The target was the regulatory protein MgsR from Oceanospirillales, or possibly one domain of it.

Target sequence: MNLYGIPNCDTVKKARKWLTDQGVEFTFIDFKKSPPTVEQIKQWVDAAGIEVVLNKRGTTWRKLDDATKAITDESVLINLMSEQPSMIKRPIFEFNGQIEVGFTPDTQSALTI

Starting minibinder sequence: SEEEENEAKIRMVRIIIKVMASEISAAMAEEAMDFGKAQIAANPGVSALQLYQLLMAKKEQLRAEHHHHQ

Co-folded model of the target and the binder:
């Protein structure tokens, strides 16, 4: 299992503790130290949808000018997320050929079978 | 600031060219980059959306020229 995020994020810290408490072996991947590739973000977008993966509630997205936000081309948005990984929702879990985005009761159920 | 806006626009040009990279040659990508920088220099008020539209049109022009030179 791979867990992606930012180590200082409270939700990411909770997810790491929860996996440890479940006895689940995982690799943590820091978005800032190991920025996801365009191909990797495209895989996440294809699996979960752009509206799930793109973090429009964060300051990085909200600081963009209105003209940039008006660009709806998914390939442009994926490249923006690769350039600025803080625009990616976190945590992201990759396991058994699937992904889960965020740390919610639904995500926890999906991860425990 | 004007410096931050200019850097953001150049970043957008680079991203848009990466998006079209499968449709153009490396030489065409260099021409598109020069064109995008020239648009920013000629019109400091150009928006990211306008740059996107200009570069999509430039892509089609370059592809037609490349096809013509076969």
């Amino acid at each position: 299992m791979n867990l992606y995020g930012i180590p200082n994020c409270d939700t990411v810290k909770k997810a790491r503790k929860w996996l440890t408490d479940q006895g689940v072996e995982f690799t943590f991947i820091d978005f800032k130290k190991s920025p996801p590739t365009v191909e990797q973000i495209k895989q996440w977008v294809d699996a979960a949808g752009i509206e799930v993966v793109l973090n429009k509630r964060g300051t990085t997205w909200r600081k963009l000018d209105d003209a940039t936000k008006a660009i709806t081309d998914e390939s442009v948005l994926i490249n923006l997320m690769s350039e600025q990984p803080s625009m990616i929702k976190r945590p992201i879990f990759e396991f058994n050929g699937q992904i889960e985005v965020g740390f919610t009761p639904d995500t926890q159920s999906a991860l425990t079978i | 600031s004007e410096e931050e806006e200019n850097e953001a626009k150049i970043r957008m040009v680079r991203i848009i060219i990466k998006v079209m990279a499968s449709e153009i040659s490396a030489a065409m990508a260099e021409e598109a980059m020069d064109f995008g920088k020239a648009q920013i220099a000629a019109n400091p008020g150009v928006s990211a959306l306008q740059l996107y539209q200009l570069l999509m049109a430039k892509k089609e022009q370059l592809r037609a020229e490349h096809h013509h030179h076969q």

All structures and effects described here are model predictions that have not been checked by experiment.

The first trial made the substitution L49A in binder helix 3, where the leucine lightly brushed target residues A67, A70 and I71. The result was a large predicted loss. The model could no longer place the binder with confidence, suggesting that leucine's nonpolar bulk mattered more than its light contacts implied.

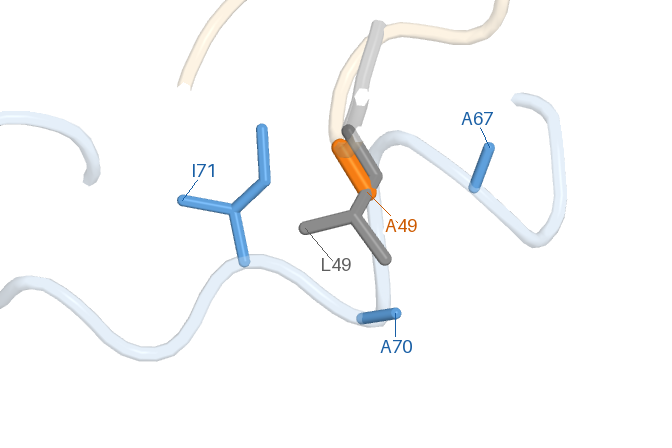
L49A is laid onto the earlier design's pose, with the old side chain gray, the new one orange and target A67, A70 and I71 blue. Dashes in these pictures mark polar contacts in a single prediction; the discussion ignores those that don't recur across predictions.

Trial 2 introduced M12V in binder helix 1, replacing a methionine that rested against target L80. Predicted affinity was much lower, and no reliable binding arrangement emerged. The short, branched valine probably could not reach the hydrophobic surface available to a long, flexible methionine.

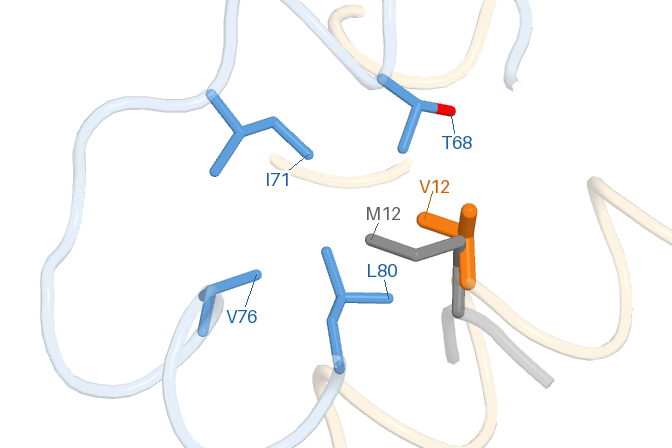
M12V is shown with target T68, I71, V76 and L80.

In trial 3, I15V removed a methyl group from a helix 1 side chain that lay across target V76, N79, L80 and E83. By the model, this variant was far less likely to bind. Its placement became uncertain, perhaps because the full isoleucine was needed for a close fit against the target helix.

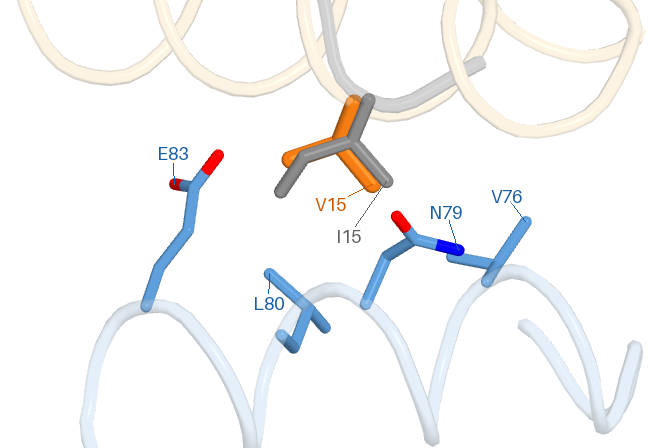
I15V appears beside target V76, N79, L80 and E83.

Trial 4 tested V19L, one turn further along helix 1, where valine contacted target S75 and V76. A large predicted loss followed. The model found no dependable complex, and the longer leucine may have crowded a point where the two proteins approached closely.

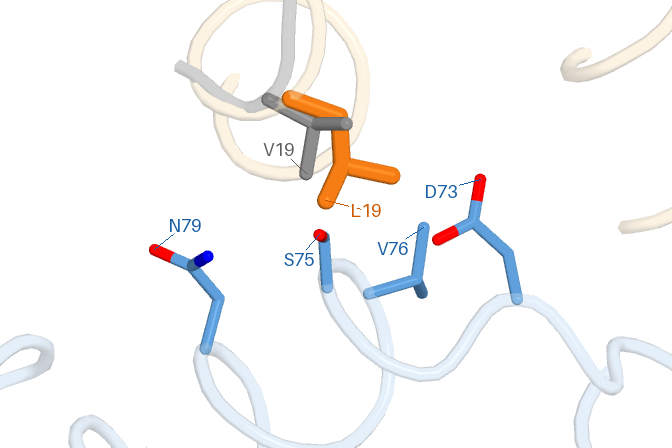
V19L is overlaid on the earlier design's pose near target D73, S75, V76 and N79.

In trial 5, L49K put a positive charge in place of the leucine bordering target A67, A70 and I71. Predicted affinity fell sharply, and the binder had no well-defined position. These nonpolar target side chains offered lysine no charge partner and presumably suited leucine better.

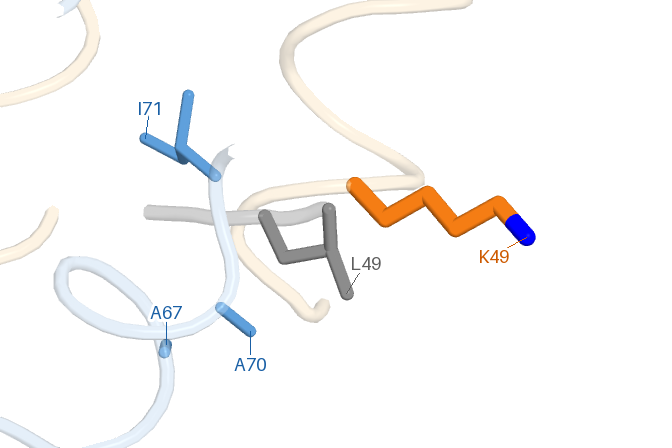
L49K is drawn with target A67, A70 and I71.

Trial 6 made I40V in binder helix 2, at a residue without persistent target contact. Predicted affinity was essentially unchanged, and the substitution was not retained. Valine also stayed clear of the target, which probably explains why losing a methyl group was tolerated here, unlike at binder position 15.

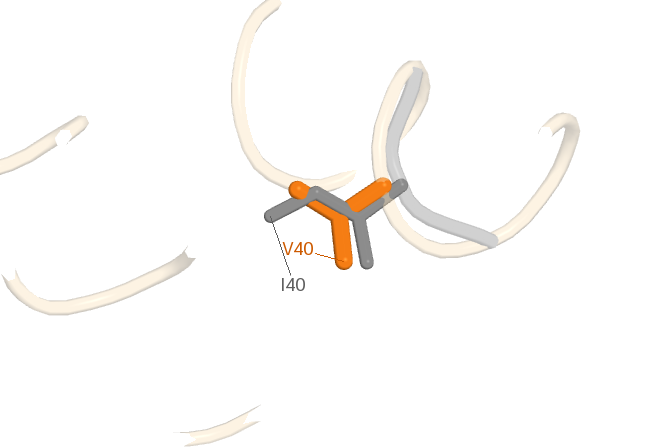
I40V is shown with no target residue near enough to draw.

Trial 7 introduced A48F in helix 3, where alanine sat against target T68. The model rated the variant less likely to bind and could not settle on a complex. The aromatic ring was probably too large for the space that the methyl group had occupied.

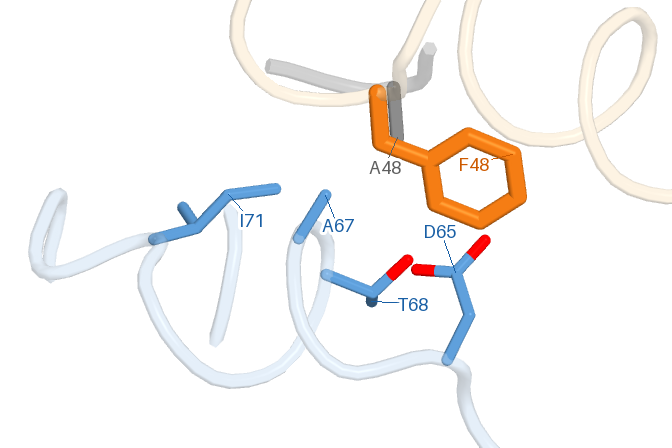
A48F appears with target D65, A67, T68 and I71.

In trial 8, L49V shortened the side chain skirting target A67, A70 and I71 while keeping it hydrophobic. The predicted loss was large, leaving the starting design as the incumbent. As with alanine and lysine, the binding geometry was unresolved. Hydrophobicity alone seemed insufficient, and leucine's reach or its greater preference for helices may have mattered.

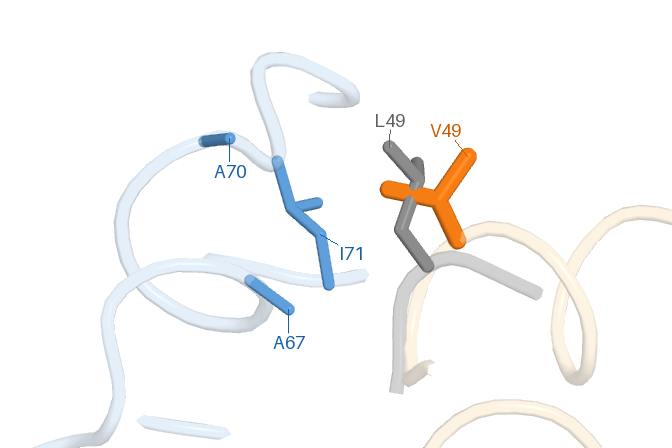
L49V is shown beside target A67, A70 and I71.

Trial 9 tested Q53H in helix 3, where glutamine made no lasting contact with the target. This gave a predicted gain, and the variant became the incumbent. Histidine made no lasting contact either, but binder L49 now settled against target A70 and I71, while binder I15 lost its contact with target N79. The benefit may have been indirect, through better seating of L49 one helical turn away.

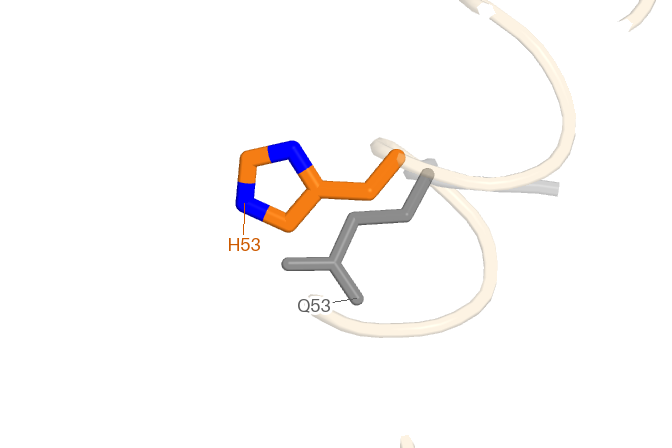
Q53H is drawn without target residues, as none lies close enough.

Trial 10 added M56Y to the new incumbent, replacing a helix 3 methionine that grazed target D73. Predicted affinity was lower. Tyrosine likewise only grazed D73, and binder L49 lost its packing against target A70 and I71, suggesting that the rigid ring disturbed the seating of helix 3.

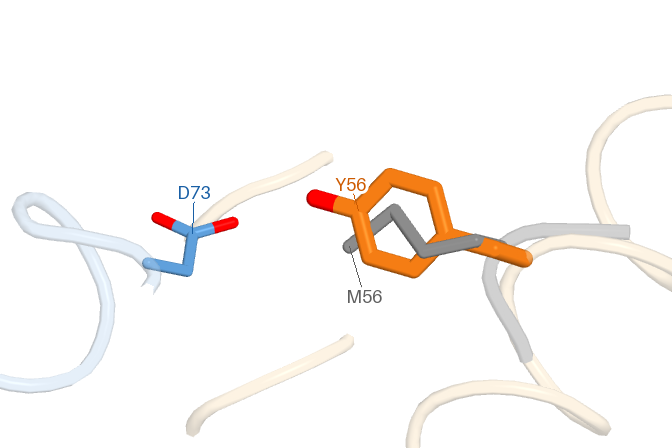
M56Y is shown near target D73.

In trial 11, M56G removed the same side chain from its place beside target D73. There was no appreciable predicted gain or loss, so methionine stayed. Glycine had no consistent target contact, implying that the marginal contact with D73 had contributed little.

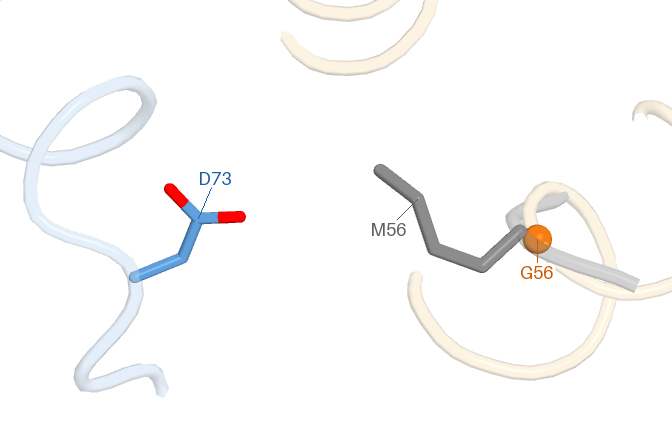
M56G appears with target D73.

Trial 12 made S47Y in the binder loop before helix 3, where serine was in faint contact with target A67. The variant was much less likely to bind, by the model, and yielded no trustworthy bound structure. A bulky ring in this loop may have obstructed the approach of helix 3.

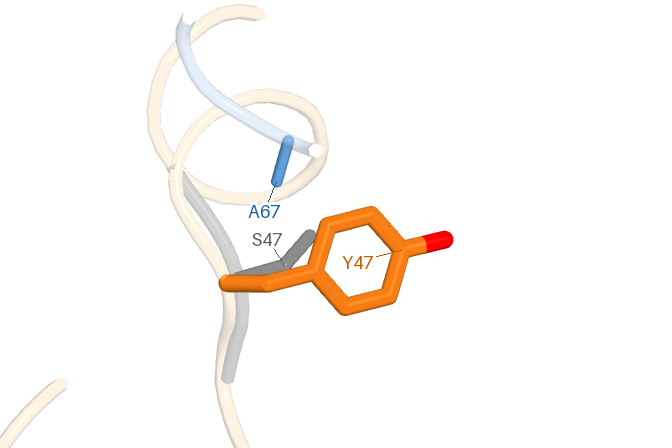
S47Y is drawn next to target A67.

Trial 13 introduced Y52M in helix 3. The tyrosine lay against target I71, D73 and V76 and formed a hydrogen bond to D73. Predicted affinity dropped steeply, and the model was unsure where the binder belonged. Methionine lacks both the flat ring and the hydroxyl, so lost packing, the lost hydrogen bond or both could have been responsible.

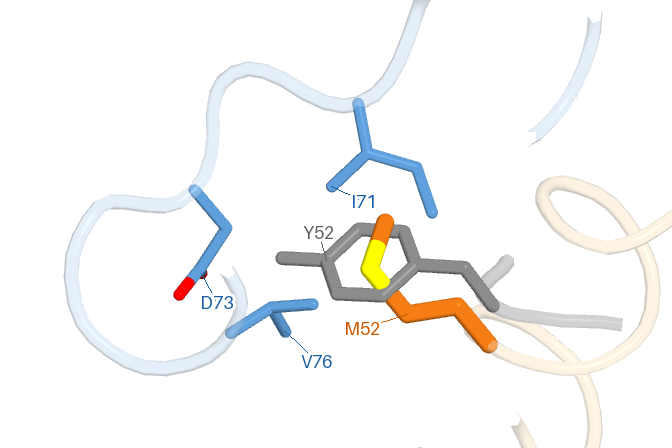
Y52M is shown with target I71, D73 and V76.

In trial 14, S47N exchanged the loop serine at the edge of target A67 for asparagine. Predicted affinity was higher, and S47N joined Q53H in the incumbent. Asparagine made fuller contact with A67, and binder I15 regained its contact with target N79. A modest extension apparently closed a gap without the bulk of tyrosine.

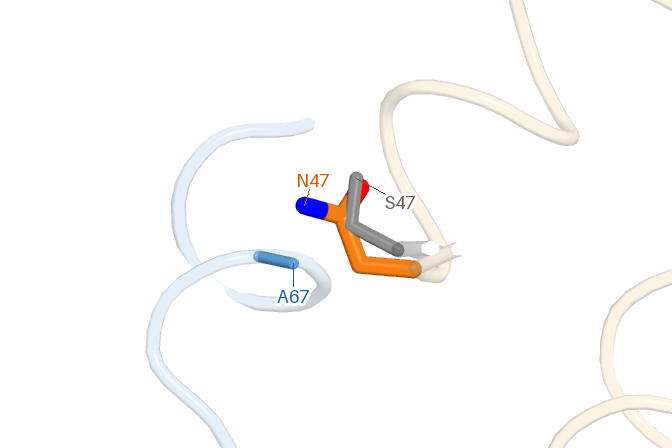
S47N appears beside target A67.

Trial 15 tested A48S, adding a hydroxyl to the helix 3 alanine that now touched target A67 and T68. Predicted affinity stayed about level, and alanine was kept. Serine preserved these contacts and added a hydrogen bond to T68. That bond may only have repaid the cost of removing water from the hydroxyl.

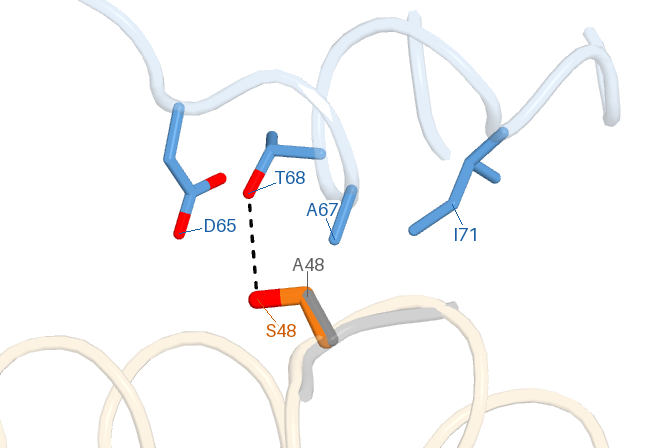
A48S is drawn with target D65, A67, T68 and I71.

In trial 16, V19Y placed an aromatic residue where the helix 1 valine met target S75 and V76. The model predicted a large loss and gave no convincing arrangement of the two chains. As with leucine, limited room was the likely cause.

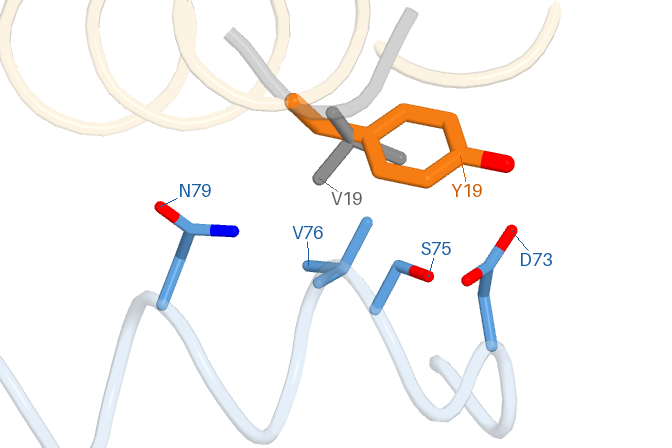
V19Y is shown near target D73, S75, V76 and N79.

Trial 17 made V19K, replacing the valine against target S75 and V76 with a long, charged side chain. Predicted affinity was far lower. Lysine kept these contacts and formed a salt bridge with target D73, but binder I15 parted from target N79. Accommodating the longer side chain may have shifted helix 1 at a cost that outweighed the charge pairing.

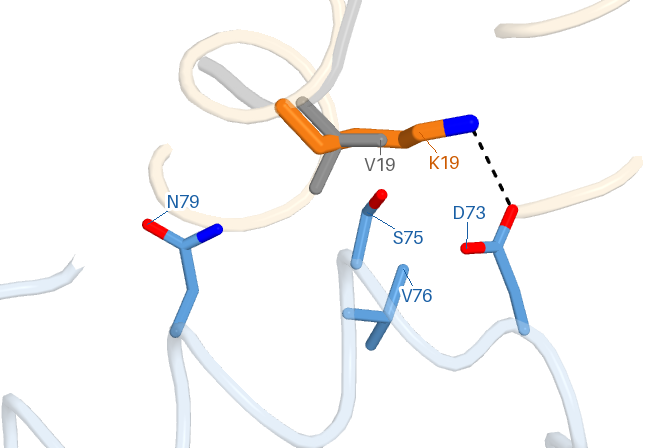
V19K appears with target D73, S75, V76 and N79.

In trial 18, V19A reduced the side chain facing target S75 and V76 to a methyl group. By the model, this variant was more likely to bind, and it became the incumbent. Alanine still reached both residues, and binder I16 now packed against target V76. The smaller, helix-favoring residue probably let helix 1 sit closer, consistent with the predicted losses for leucine, tyrosine and lysine.

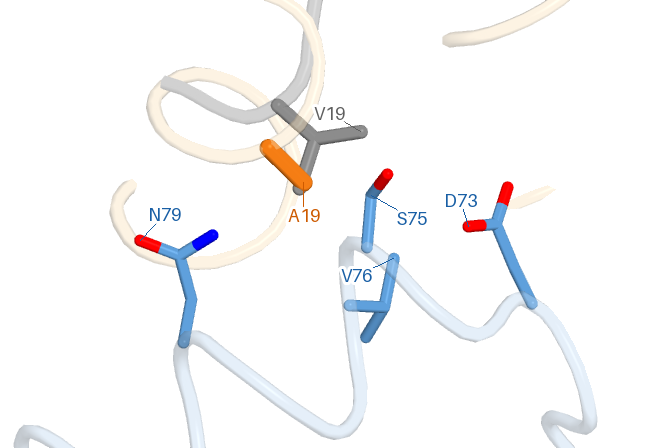
V19A is drawn beside target D73, S75, V76 and N79.

The best design overall carried V19A, S47N and Q53H. Its predicted affinity was much higher than that of the starting design, and its interface was modelled with confidence.

Final sequence: SEEEENEAKIRMVRIIIKAMASEISAAMAEEAMDFGKAQIAANPGVNALQLYHLLMAKKEQLRAEHHHHQ

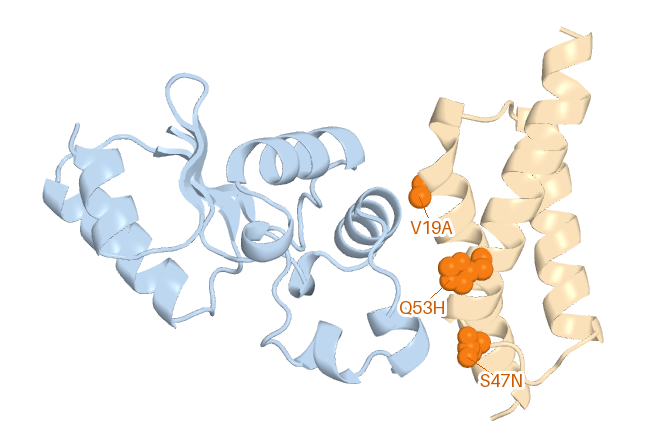
The whole final complex is shown with the target pale blue, the binder pale orange and the side chains from V19A, S47N and Q53H as orange spheres.

Overall, the predictions favored a closely fitted, largely nonpolar binder face against the target stretch from A67 to E83. On binder helix 1, this meant a long hydrophobic M12 against target T68 and L80, I15 against target N79, L80 and E83, I16 against target V76, and a small A19 against target S75 and V76. The binder's positively charged R14 and K18 formed salt bridges with target E83, although neither they nor I16 were varied.

In the binder loop and helix 3, the model favored a medium-sized polar N47 against target A67, a small alanine or serine at position 48 against target A67 and T68, and L49 against target A67, A70 and I71. Binder Y52 supplied aromatic packing against target I71 and V76 and a hydrogen bond to target D73, while binder H53 appeared to help indirectly.

The predictions argued against shortening binder M12 or I15, replacing L49 or Y52, enlarging position 19, or placing bulky aromatic rings at positions 47, 48 and 56. Fit appeared to matter more than added polar contacts, since neither the new hydrogen bond at binder position 48 nor the new salt bridge at position 19 brought a predicted gain.